# Reshaping an antibody interface with a bacterial thioredoxin family protein

A tryptophan near the C-terminus of the target, a bacterial thioredoxin family protein, lay between the heavy and light chains of an antibody Fv, with side chains from both gathered around its ring.

Target sequence: MKITILGPGCARCHETHDLVLEVLAENAIEADVEFVTDRGEIDRAGITATPAVIVDERLMVLGRVPRRGEVEGWLVPGKEIDRWWTRKR

Starting antibody: VH: QITLKESGPTLVKPTQTLTLTCSFSGFSLSTPGMGVGWIRQPPGKALEWLALIFSSDNKYHTTSLKTRLTISKDTSKNQVVLTMTNMDPVDTATYYCARYGPGDGDDILGLDIWGQGTTVTVSS VL: ELVLTQPPSVSAAPGQKVTISCSGSSSGIRYVFISWYQQLPGTAPKLLIYDNSNRPSGIPDRFSGSKSGTSATLGITGLQTGDEADYYCGTQDVRTESIVFGGGTELTVL

The predicted pose of the binder on its target:
Amino acid sequence: MKITILGPGCARCHETHDLVLEVLAENAIEADVEFVTDRGEIDRAGITATPAVIVDERLMVLGRVPRRGEVEGWLVPGKEIDRWWTRKR
Amino acid sequence: QITLKESGPTLVKPTQTLTLTCSFSGFSLSTPGMGVGWIRQPPGKALEWLALIFSSDNKYHTTSLKTRLTISKDTSKNQVVLTMTNMDPVDTATYYCARYGPGDGDDILGLDIWGQGTTVTVSS
Amino acid sequence: ELVLTQPPSVSAAPGQKVTISCSGSSSGIRYVFISWYQQLPGTAPKLLIYDNSNRPSGIPDRFSGSKSGTSATLGITGLQTGDEADYYCGTQDVRTESIVFGGGTELTVL
């Protein structure tokens, strides 16, 4: 599982990054986590608002800090309640 | 067999509140991940999504109409209700309800089964 | 907010193939799944393609979907007069937590 957090290092972007790491650690989930802070890389990724979180090439949140329950739903097997589009696995 | 049917008034006056009921069978909103949405289509124009309610009771509304829309469900009656306030002639459209379906396994079909629609005219 | 752009109309003769494009504004559709809907004259829309390329049960394999980078494509081969309809792409706008549709494409079979 690959998780990319994108944001230029604002407080909300760090909060999002920390929340993702907390959920992974609390649930003993291994993932490849990347925090992209370079404005040029963010723009080339086509990301127009920050913070943003991408899980396995799927955009999960854009322009706000996600709620903990949302992050748990993305990352923890069996916790997804609302199934918008396909979320693996 | 899965079916959905829209019911409610076909003519409302400007400023009135529209209440539409989606009655469905062949599935339940007690099923995790299941939902029902509302979509409208003005005559000769594109589809416009309005709102969606999931079995969790989480609700989502199109941003431009959020203050005018209320969506609710009655799981035991297999019904979803849409209320839209302050109706205007530009709201004249066919209104559809549709199932938001999970598929087999991890598949999500989205708006996979639609009702026939009900035409609502807003006129003074 | 996300806007999905489709050509207003396409046409081809029976037996030929057509493609219908769907492209997103801004960040586009790069990180979201695309669905396609068929609306025959006077009827409700019907799900044709979900998850970019998957067909629901009952949809013939002459309907296909794909997504590449910033655009999605619906393909229809072996075109039939019964395929005359409006076709819509749809997806999630993640920022606004909404479902959005394209403007629709009118297919004429000549």

That tryptophan was target W84. The heavy chain also engaged its neighbours D82 and R83, while the light chain reached across to the target strand running from R58 to L62. Antibody residues are marked heavy or light, and numbering is sequential along each chain. All structures and binding effects were evaluated computationally rather than measured. Each trial altered the working design, meaning the best design up to that point.

## Trial 1: light V94Y

Light V94, in CDR-L3, rested against target L59, M60 and V61 and was changed to tyrosine. The variant was predicted to bind far worse and was discarded. Its position on the target could not be modelled reliably, so crowding by the larger ring is only a possible explanation.

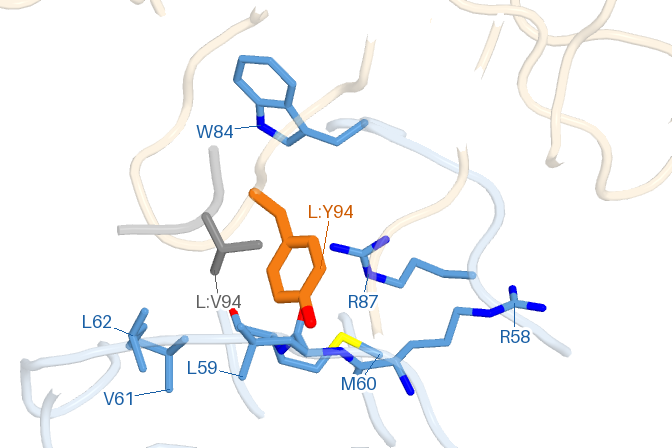
Light V94Y laid onto the earlier pose near target L59, M60 and V61, with the old side chain gray, the new one orange and target residues blue. Throughout, dashed lines are the polar contacts of just the one model drawn; the description keeps to bonds found in a majority of the models.

## Trial 2: light E97D

Light E97, in CDR-L3, formed a salt bridge with target R64 while lying near the like-charged E70. Shortening it to aspartate gave a predicted binder neither stronger nor weaker, and glutamate stayed. The aspartate kept both neighbours and also paired with target R87, suggesting that either acid served here.

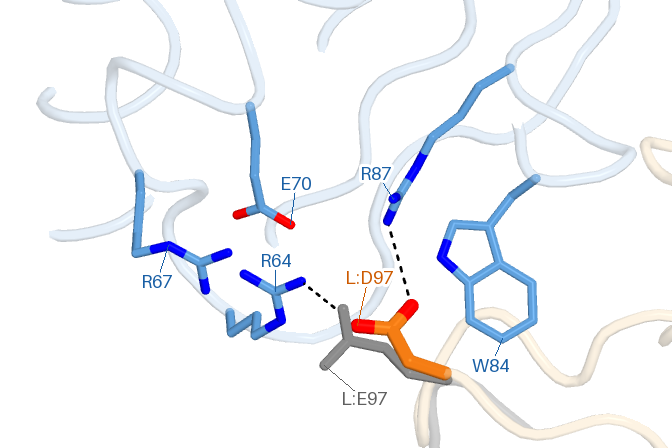
Light E97D with target R64, E70 and R87.

## Trial 3: light Q92R

Arginine replaced light Q92, a CDR-L3 residue lying against target W84 and W85. In the prediction, the variant looked like a better binder, and it became the working design. The arginine touched the same tryptophans. Its positive guanidinium group may have added cation–π attraction to their electron-rich rings, which neutral glutamine cannot provide.

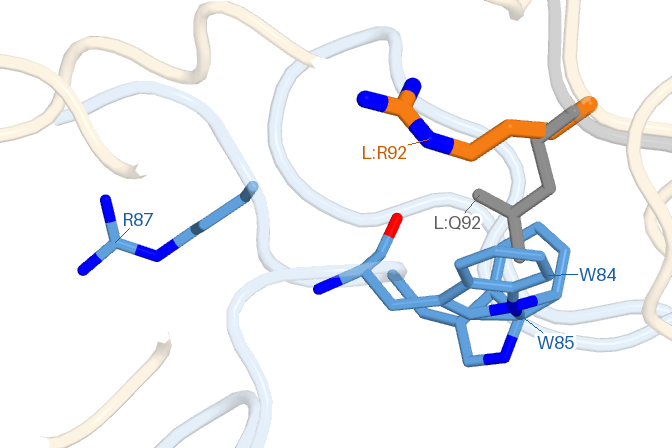
Light Q92R beside target W84 and W85.

## Trial 4: light G28V

Light G28, in CDR-L1, had no lasting contact with the target and was changed to valine. Computed binding improved, and the change was kept. The valine leaned on target L59, probably burying hydrophobic surface that glycine, lacking a side chain, could not reach.

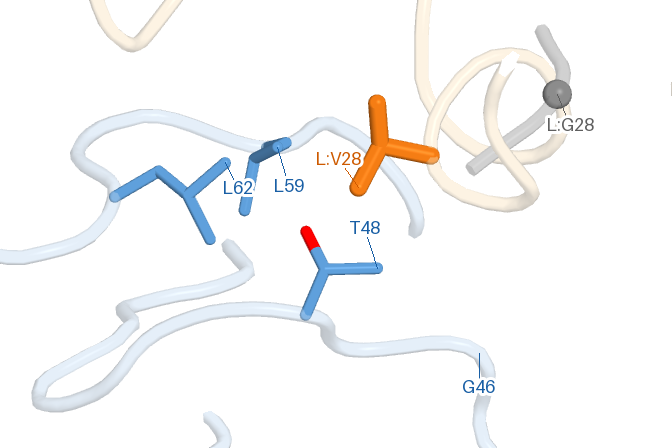
Light G28V near target L59 and L62, with the old antibody laid onto the new pose.

## Trial 5: light V32N and R92E

Light V32, in CDR-L1, grazed target R58 and became asparagine, while light R92, against target W84 and W85, became glutamate. This was by far the weaker predicted binder, and neither change was kept.

Light N32 made no consistent contact, and light E92 retained only target W84. Despite new contacts elsewhere, light Y31 lost its packing with target R58 and its backbone hydrogen bond with L59. A disturbed CDR-L1, the charge reversal or both could have been responsible.

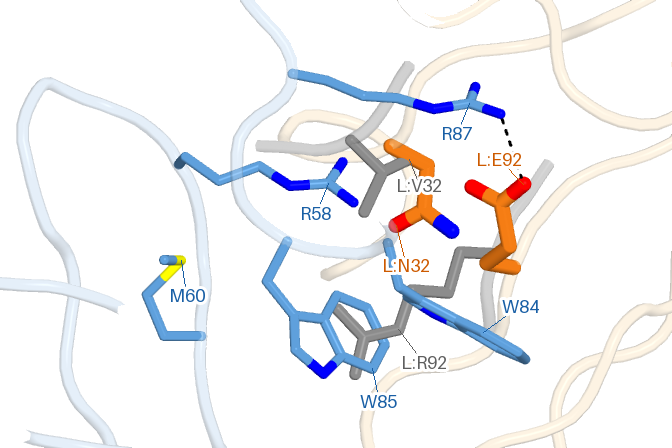
Light R92E and V32N with target R58, W84 and W85.

## Trial 6: light V94T

Light V94, now touching target L59 and V61, was changed to the similarly shaped threonine. The modelled variant looked like a worse binder, so valine stayed. Threonine kept both contacts and added target L62. The likely cost was placing a hydroxyl among hydrophobic groups that could not replace its hydrogen bonds to water.

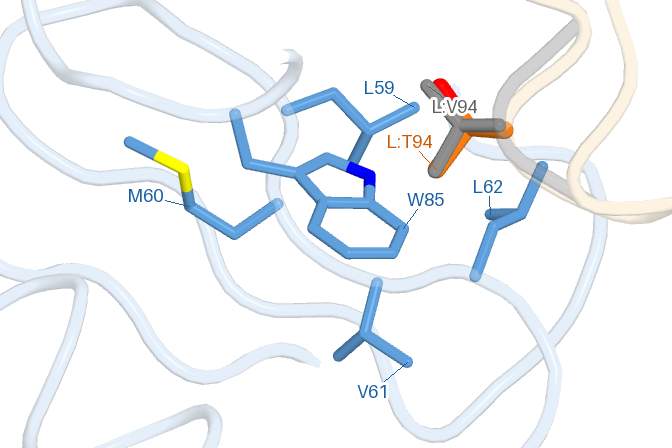
Light V94T against target L59, V61 and L62.

## Trial 7: heavy P32H and L52F, light V28L and V94Y

Heavy P32 (CDR-H1), which brushed target R83, became histidine, and heavy L52 (CDR-H2), against target W84, became phenylalanine. Light V28, on target L59, became leucine, and light V94, on target L59 and V61, became tyrosine. Binding was predicted to be far worse, and the set was dropped.

Heavy H32 hydrogen-bonded to the backbone of target E80, and heavy F52 stayed on target W84. Light L28 moved to target I47 and L62, while light Y94 exchanged target V61 for M60. The tyrosine was the leading suspect, having fared badly alone.

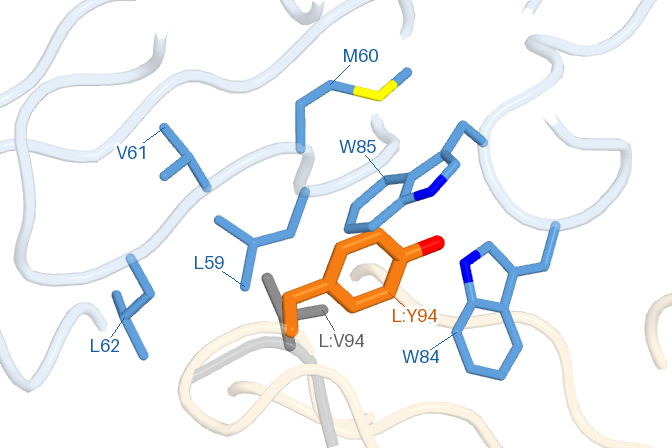
Light V94Y beside target L59, M60 and V61.

## Trial 8: light Y31L

Leucine replaced light Y31, a CDR-L1 residue that hydrogen-bonded to the backbones of target A45 and L59 and nestled among those residues, I47, I54 and R58. The variant was the weaker binder by prediction and was set aside. Leucine kept target I54 and L59, including the backbone bond, and touched E57, but lost A45, I47 and R58. Spanning this patch apparently depended on tyrosine's long ring and hydroxyl.

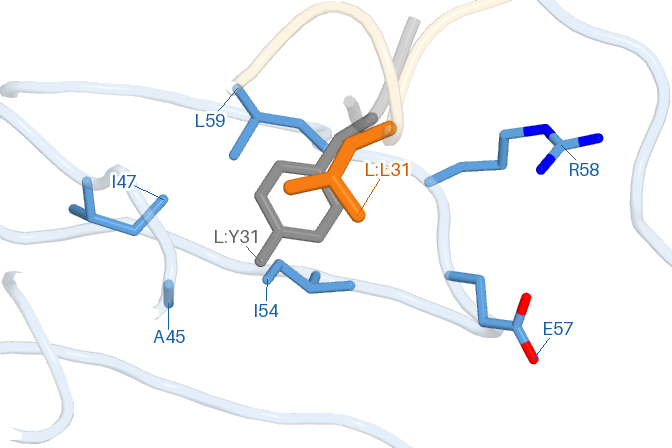
Light Y31L among target A45, I47, I54, R58 and L59.

## Trial 9: heavy L109A and light R95Q

Heavy L109, in CDR-H3, had no persistent target contact and became alanine. Light R95, in CDR-L3, lay on target L62 and became glutamine. The variant looked like a better binder in the model, and both changes were carried forward.

Light Q95 stayed on target L62. Heavy A109 settled against target W85 and T86 and bonded to T86 through its backbone, largely taking over from heavy I108. The smaller residue may have let the loop reseat, although neither change was tested alone.

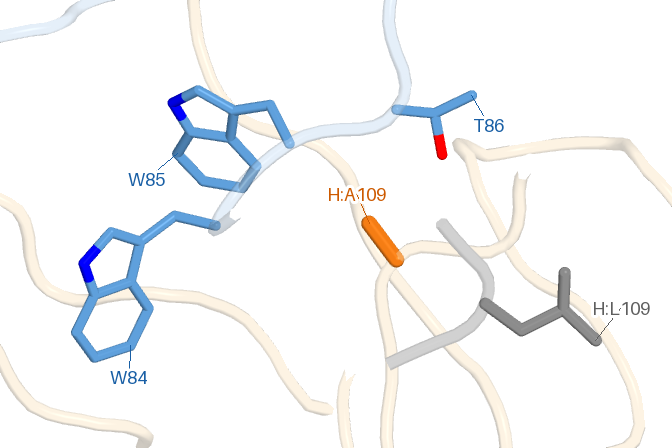
Heavy L109A with target W84, W85 and T86.

## Trial 10: heavy D106E

Heavy D106, in CDR-H3, had no regular partner on the target at this stage and was lengthened to glutamate. Predicted binding was about the same, so aspartate remained. Glutamate found no partner either, which probably explains the indifference.

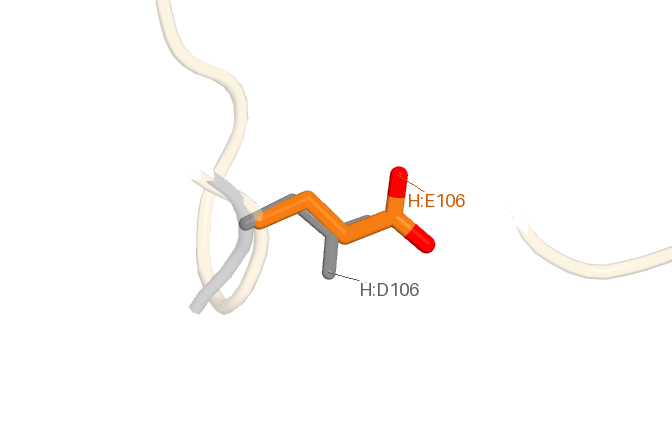
Heavy D106E, with no target residue near enough to be drawn.

## Trial 11: heavy Y100F and A109Y, light R92E and Q95V

Heavy Y100 (CDR-H3), which touched target W84 and hydrogen-bonded to its backbone, became phenylalanine. Heavy A109, on target W85 and T86, became tyrosine. Light R92, on the target's W84 and W85, became glutamate, and light Q95, on target L62, became valine. The result was a much weaker predicted binder and was not retained.

Heavy F100 touched target R83 and W84, and both light residues kept their partners, but heavy Y109 disengaged. That loss and the recurring charge reversal at light 92 were plausible causes that this trial could not separate.

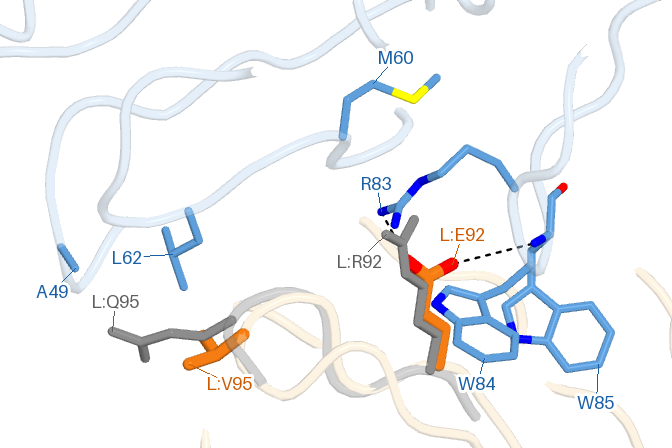
Light R92E and Q95V with target L62, W84 and W85.

## Trial 12: heavy Y100F

Heavy Y100 alone was changed to phenylalanine, removing the hydroxyl that bonded to the backbone of target W84. As modelled, the variant looked like neither a better nor a worse binder, and it was not adopted. The ring still lay against target W84, suggesting that packing mattered more than the hydrogen bond.

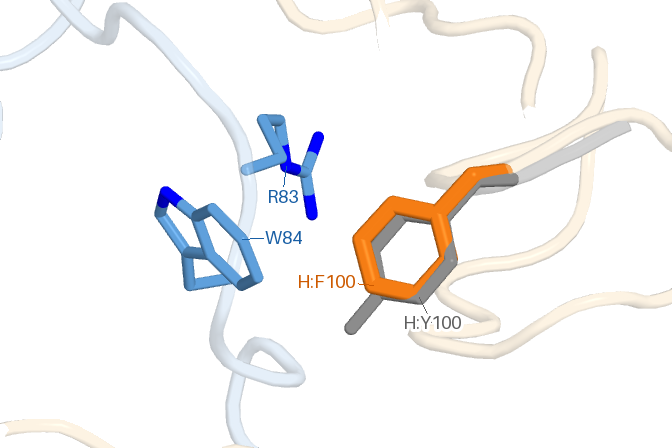
Heavy Y100F beside target R83 and W84.

## Trial 13: light E97K

Light E97, paired with target R64 and close to E70, was changed to lysine. The variant was computed to bind far worse and was rejected. Lysine formed a salt bridge with target E70 but brought positive charge next to R64. Since aspartate had been tolerated, the target's arginine seemed to set the charge preference here.

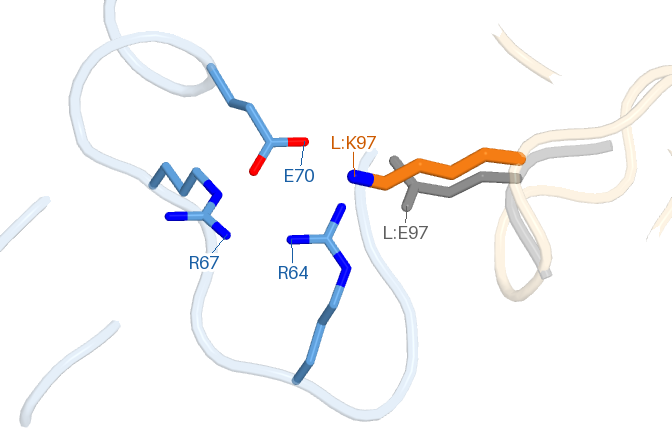
Light E97K with target R64, R67 and E70.

## Trial 14: heavy Y100F and D106E

Heavy Y100, on target W84, became phenylalanine, and the unengaged heavy D106 became glutamate. Predicted binding was neither stronger nor weaker, and the working design stood. Heavy F100 kept the ring contact without the hydrogen bond, and heavy E106 stayed free, much as in their separate trials.

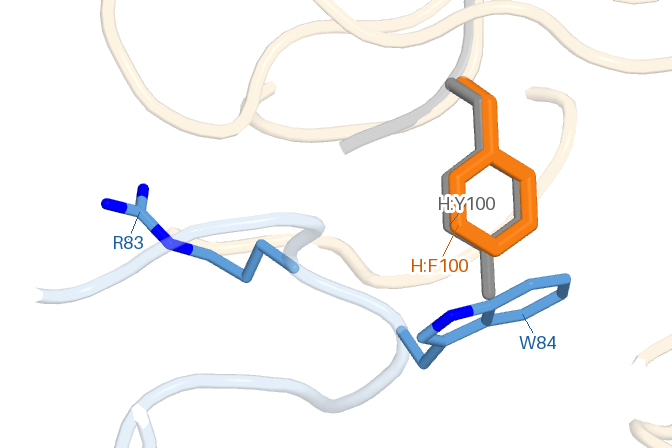
Heavy Y100F near target R83 and W84.

## Trial 15: heavy F54W, Y100F and P102G, light F33D

Heavy F54 (CDR-H2), covering target D82, R83 and W84, became tryptophan. Heavy Y100, on target W84, became phenylalanine, and heavy P102 (CDR-H3), on target R83, became glycine. Light F33 (CDR-L1), against target R58, W85 and T86, became aspartate. The variant looked like a better binder in the prediction, and all four changes entered the working design.

Light D33 formed a salt bridge with target R58 and hydrogen bonds with T86. Heavy W54 and F100 kept the same packing partners. Heavy G102 lost contact, but the backbone of heavy G101 now bonded to target R83. The new polar pairings, the larger ring or a more flexible loop could each have helped. Only heavy Y100F had been tested alone, with little effect.

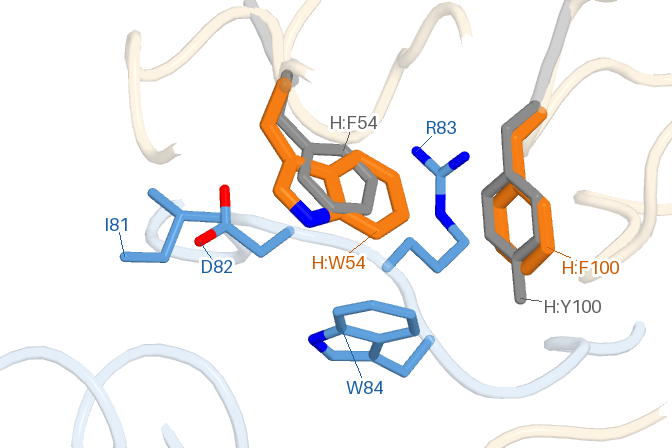
Heavy F54W and Y100F around target D82, R83 and W84.

## Trial 16: heavy G33L

Heavy G33, in CDR-H1, bonded through its backbone to target R83 and was changed to leucine. Expected binding stayed about the same, and glycine was retained. Leucine touched target E80, I81 and R83, but the backbone bonds to R83 from heavy positions 32, 33 and 101 disappeared. The added packing may simply have offset those losses.

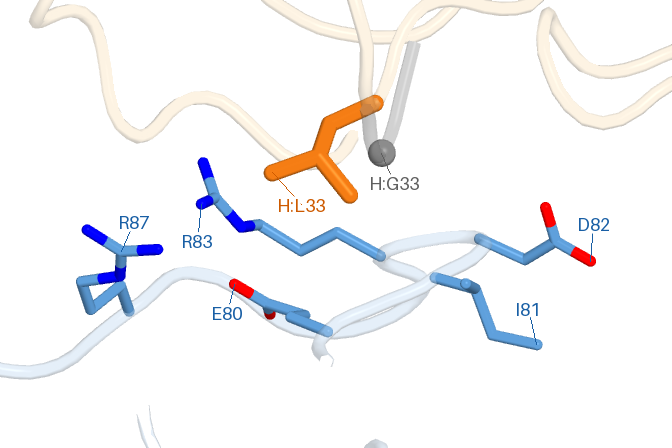
Heavy G33L near target E80, I81 and R83.

## Trial 17: heavy P32W and Y60K, light V32F and V94W

Heavy P32, backbone-bonded to target R83, became tryptophan, and heavy Y60 (CDR-H2), on target W84, became lysine. Light V32, now on target W85, became phenylalanine, and light V94, on target L59, V61 and W85, became tryptophan. This was by far the weaker binder in the computation, and the changes were discarded.

Heavy W32 lay on target E80 and R83 without the hydrogen bond, heavy K60 left the target, and light F32 only skimmed target L59. Light W94 traded target L59 and V61 for R58, M60 and W84. Excess bulk at light 94 would fit the earlier trials, though any of the changes may have contributed.

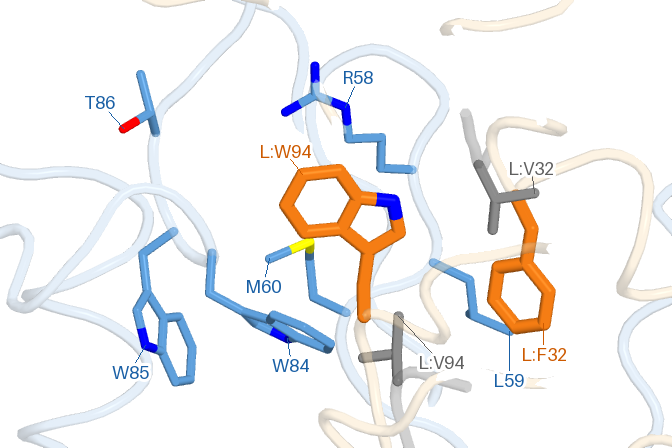
Light V94W and V32F near target R58, L59, M60, W84 and W85, with the old antibody laid onto the new pose.

## The resulting design

The best design came from trial 15 and was predicted to bind far better than the starting antibody, with a confidently modelled interface. It carried heavy F54W, Y100F, P102G and L109A, and light G28V, F33D, Q92R and R95Q.

Final antibody: VH: QITLKESGPTLVKPTQTLTLTCSFSGFSLSTPGMGVGWIRQPPGKALEWLALIWSSDNKYHTTSLKTRLTISKDTSKNQVVLTMTNMDPVDTATYYCARFGGGDGDDIAGLDIWGQGTTVTVSS VL: ELVLTQPPSVSAAPGQKVTISCSGSSSVIRYVDISWYQQLPGTAPKLLIYDNSNRPSGIPDRFSGSKSGTSATLGITGLQTGDEADYYCGTRDVQTESIVFGGGTELTVL

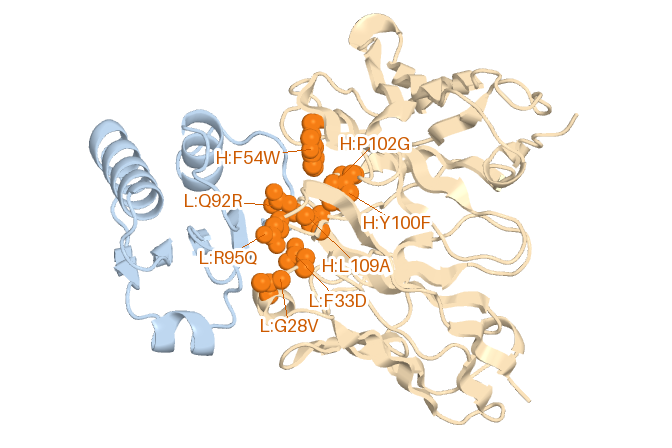
The whole final complex, with the target pale blue, the antibody pale orange and side chains that differ from the start shown as orange spheres.

## What the target wants from a binder

The predictions favored enclosing target W84 with aromatic and aliphatic side chains, here heavy L52, W54, Y60 and F100 and light I99, with arginine at light 92 beside target W84 and W85. Tyrosine and phenylalanine served about equally at heavy 100.

Around the target's hydrophobic strand, they favored valine at light 28, tyrosine at light 31 and a compact, nonpolar valine at light 94. Light 97 called for an acid facing target R64. Aspartate at light 33, facing target R58, and alanine at heavy 109, against target W85 and T86, were supported only as parts of combinations.

The predictions argued against bulk or polarity at light 94, trimming light 31 to leucine and placing positive charge at light 97. Glutamate at light 92 also appeared best avoided, although it was never tried alone.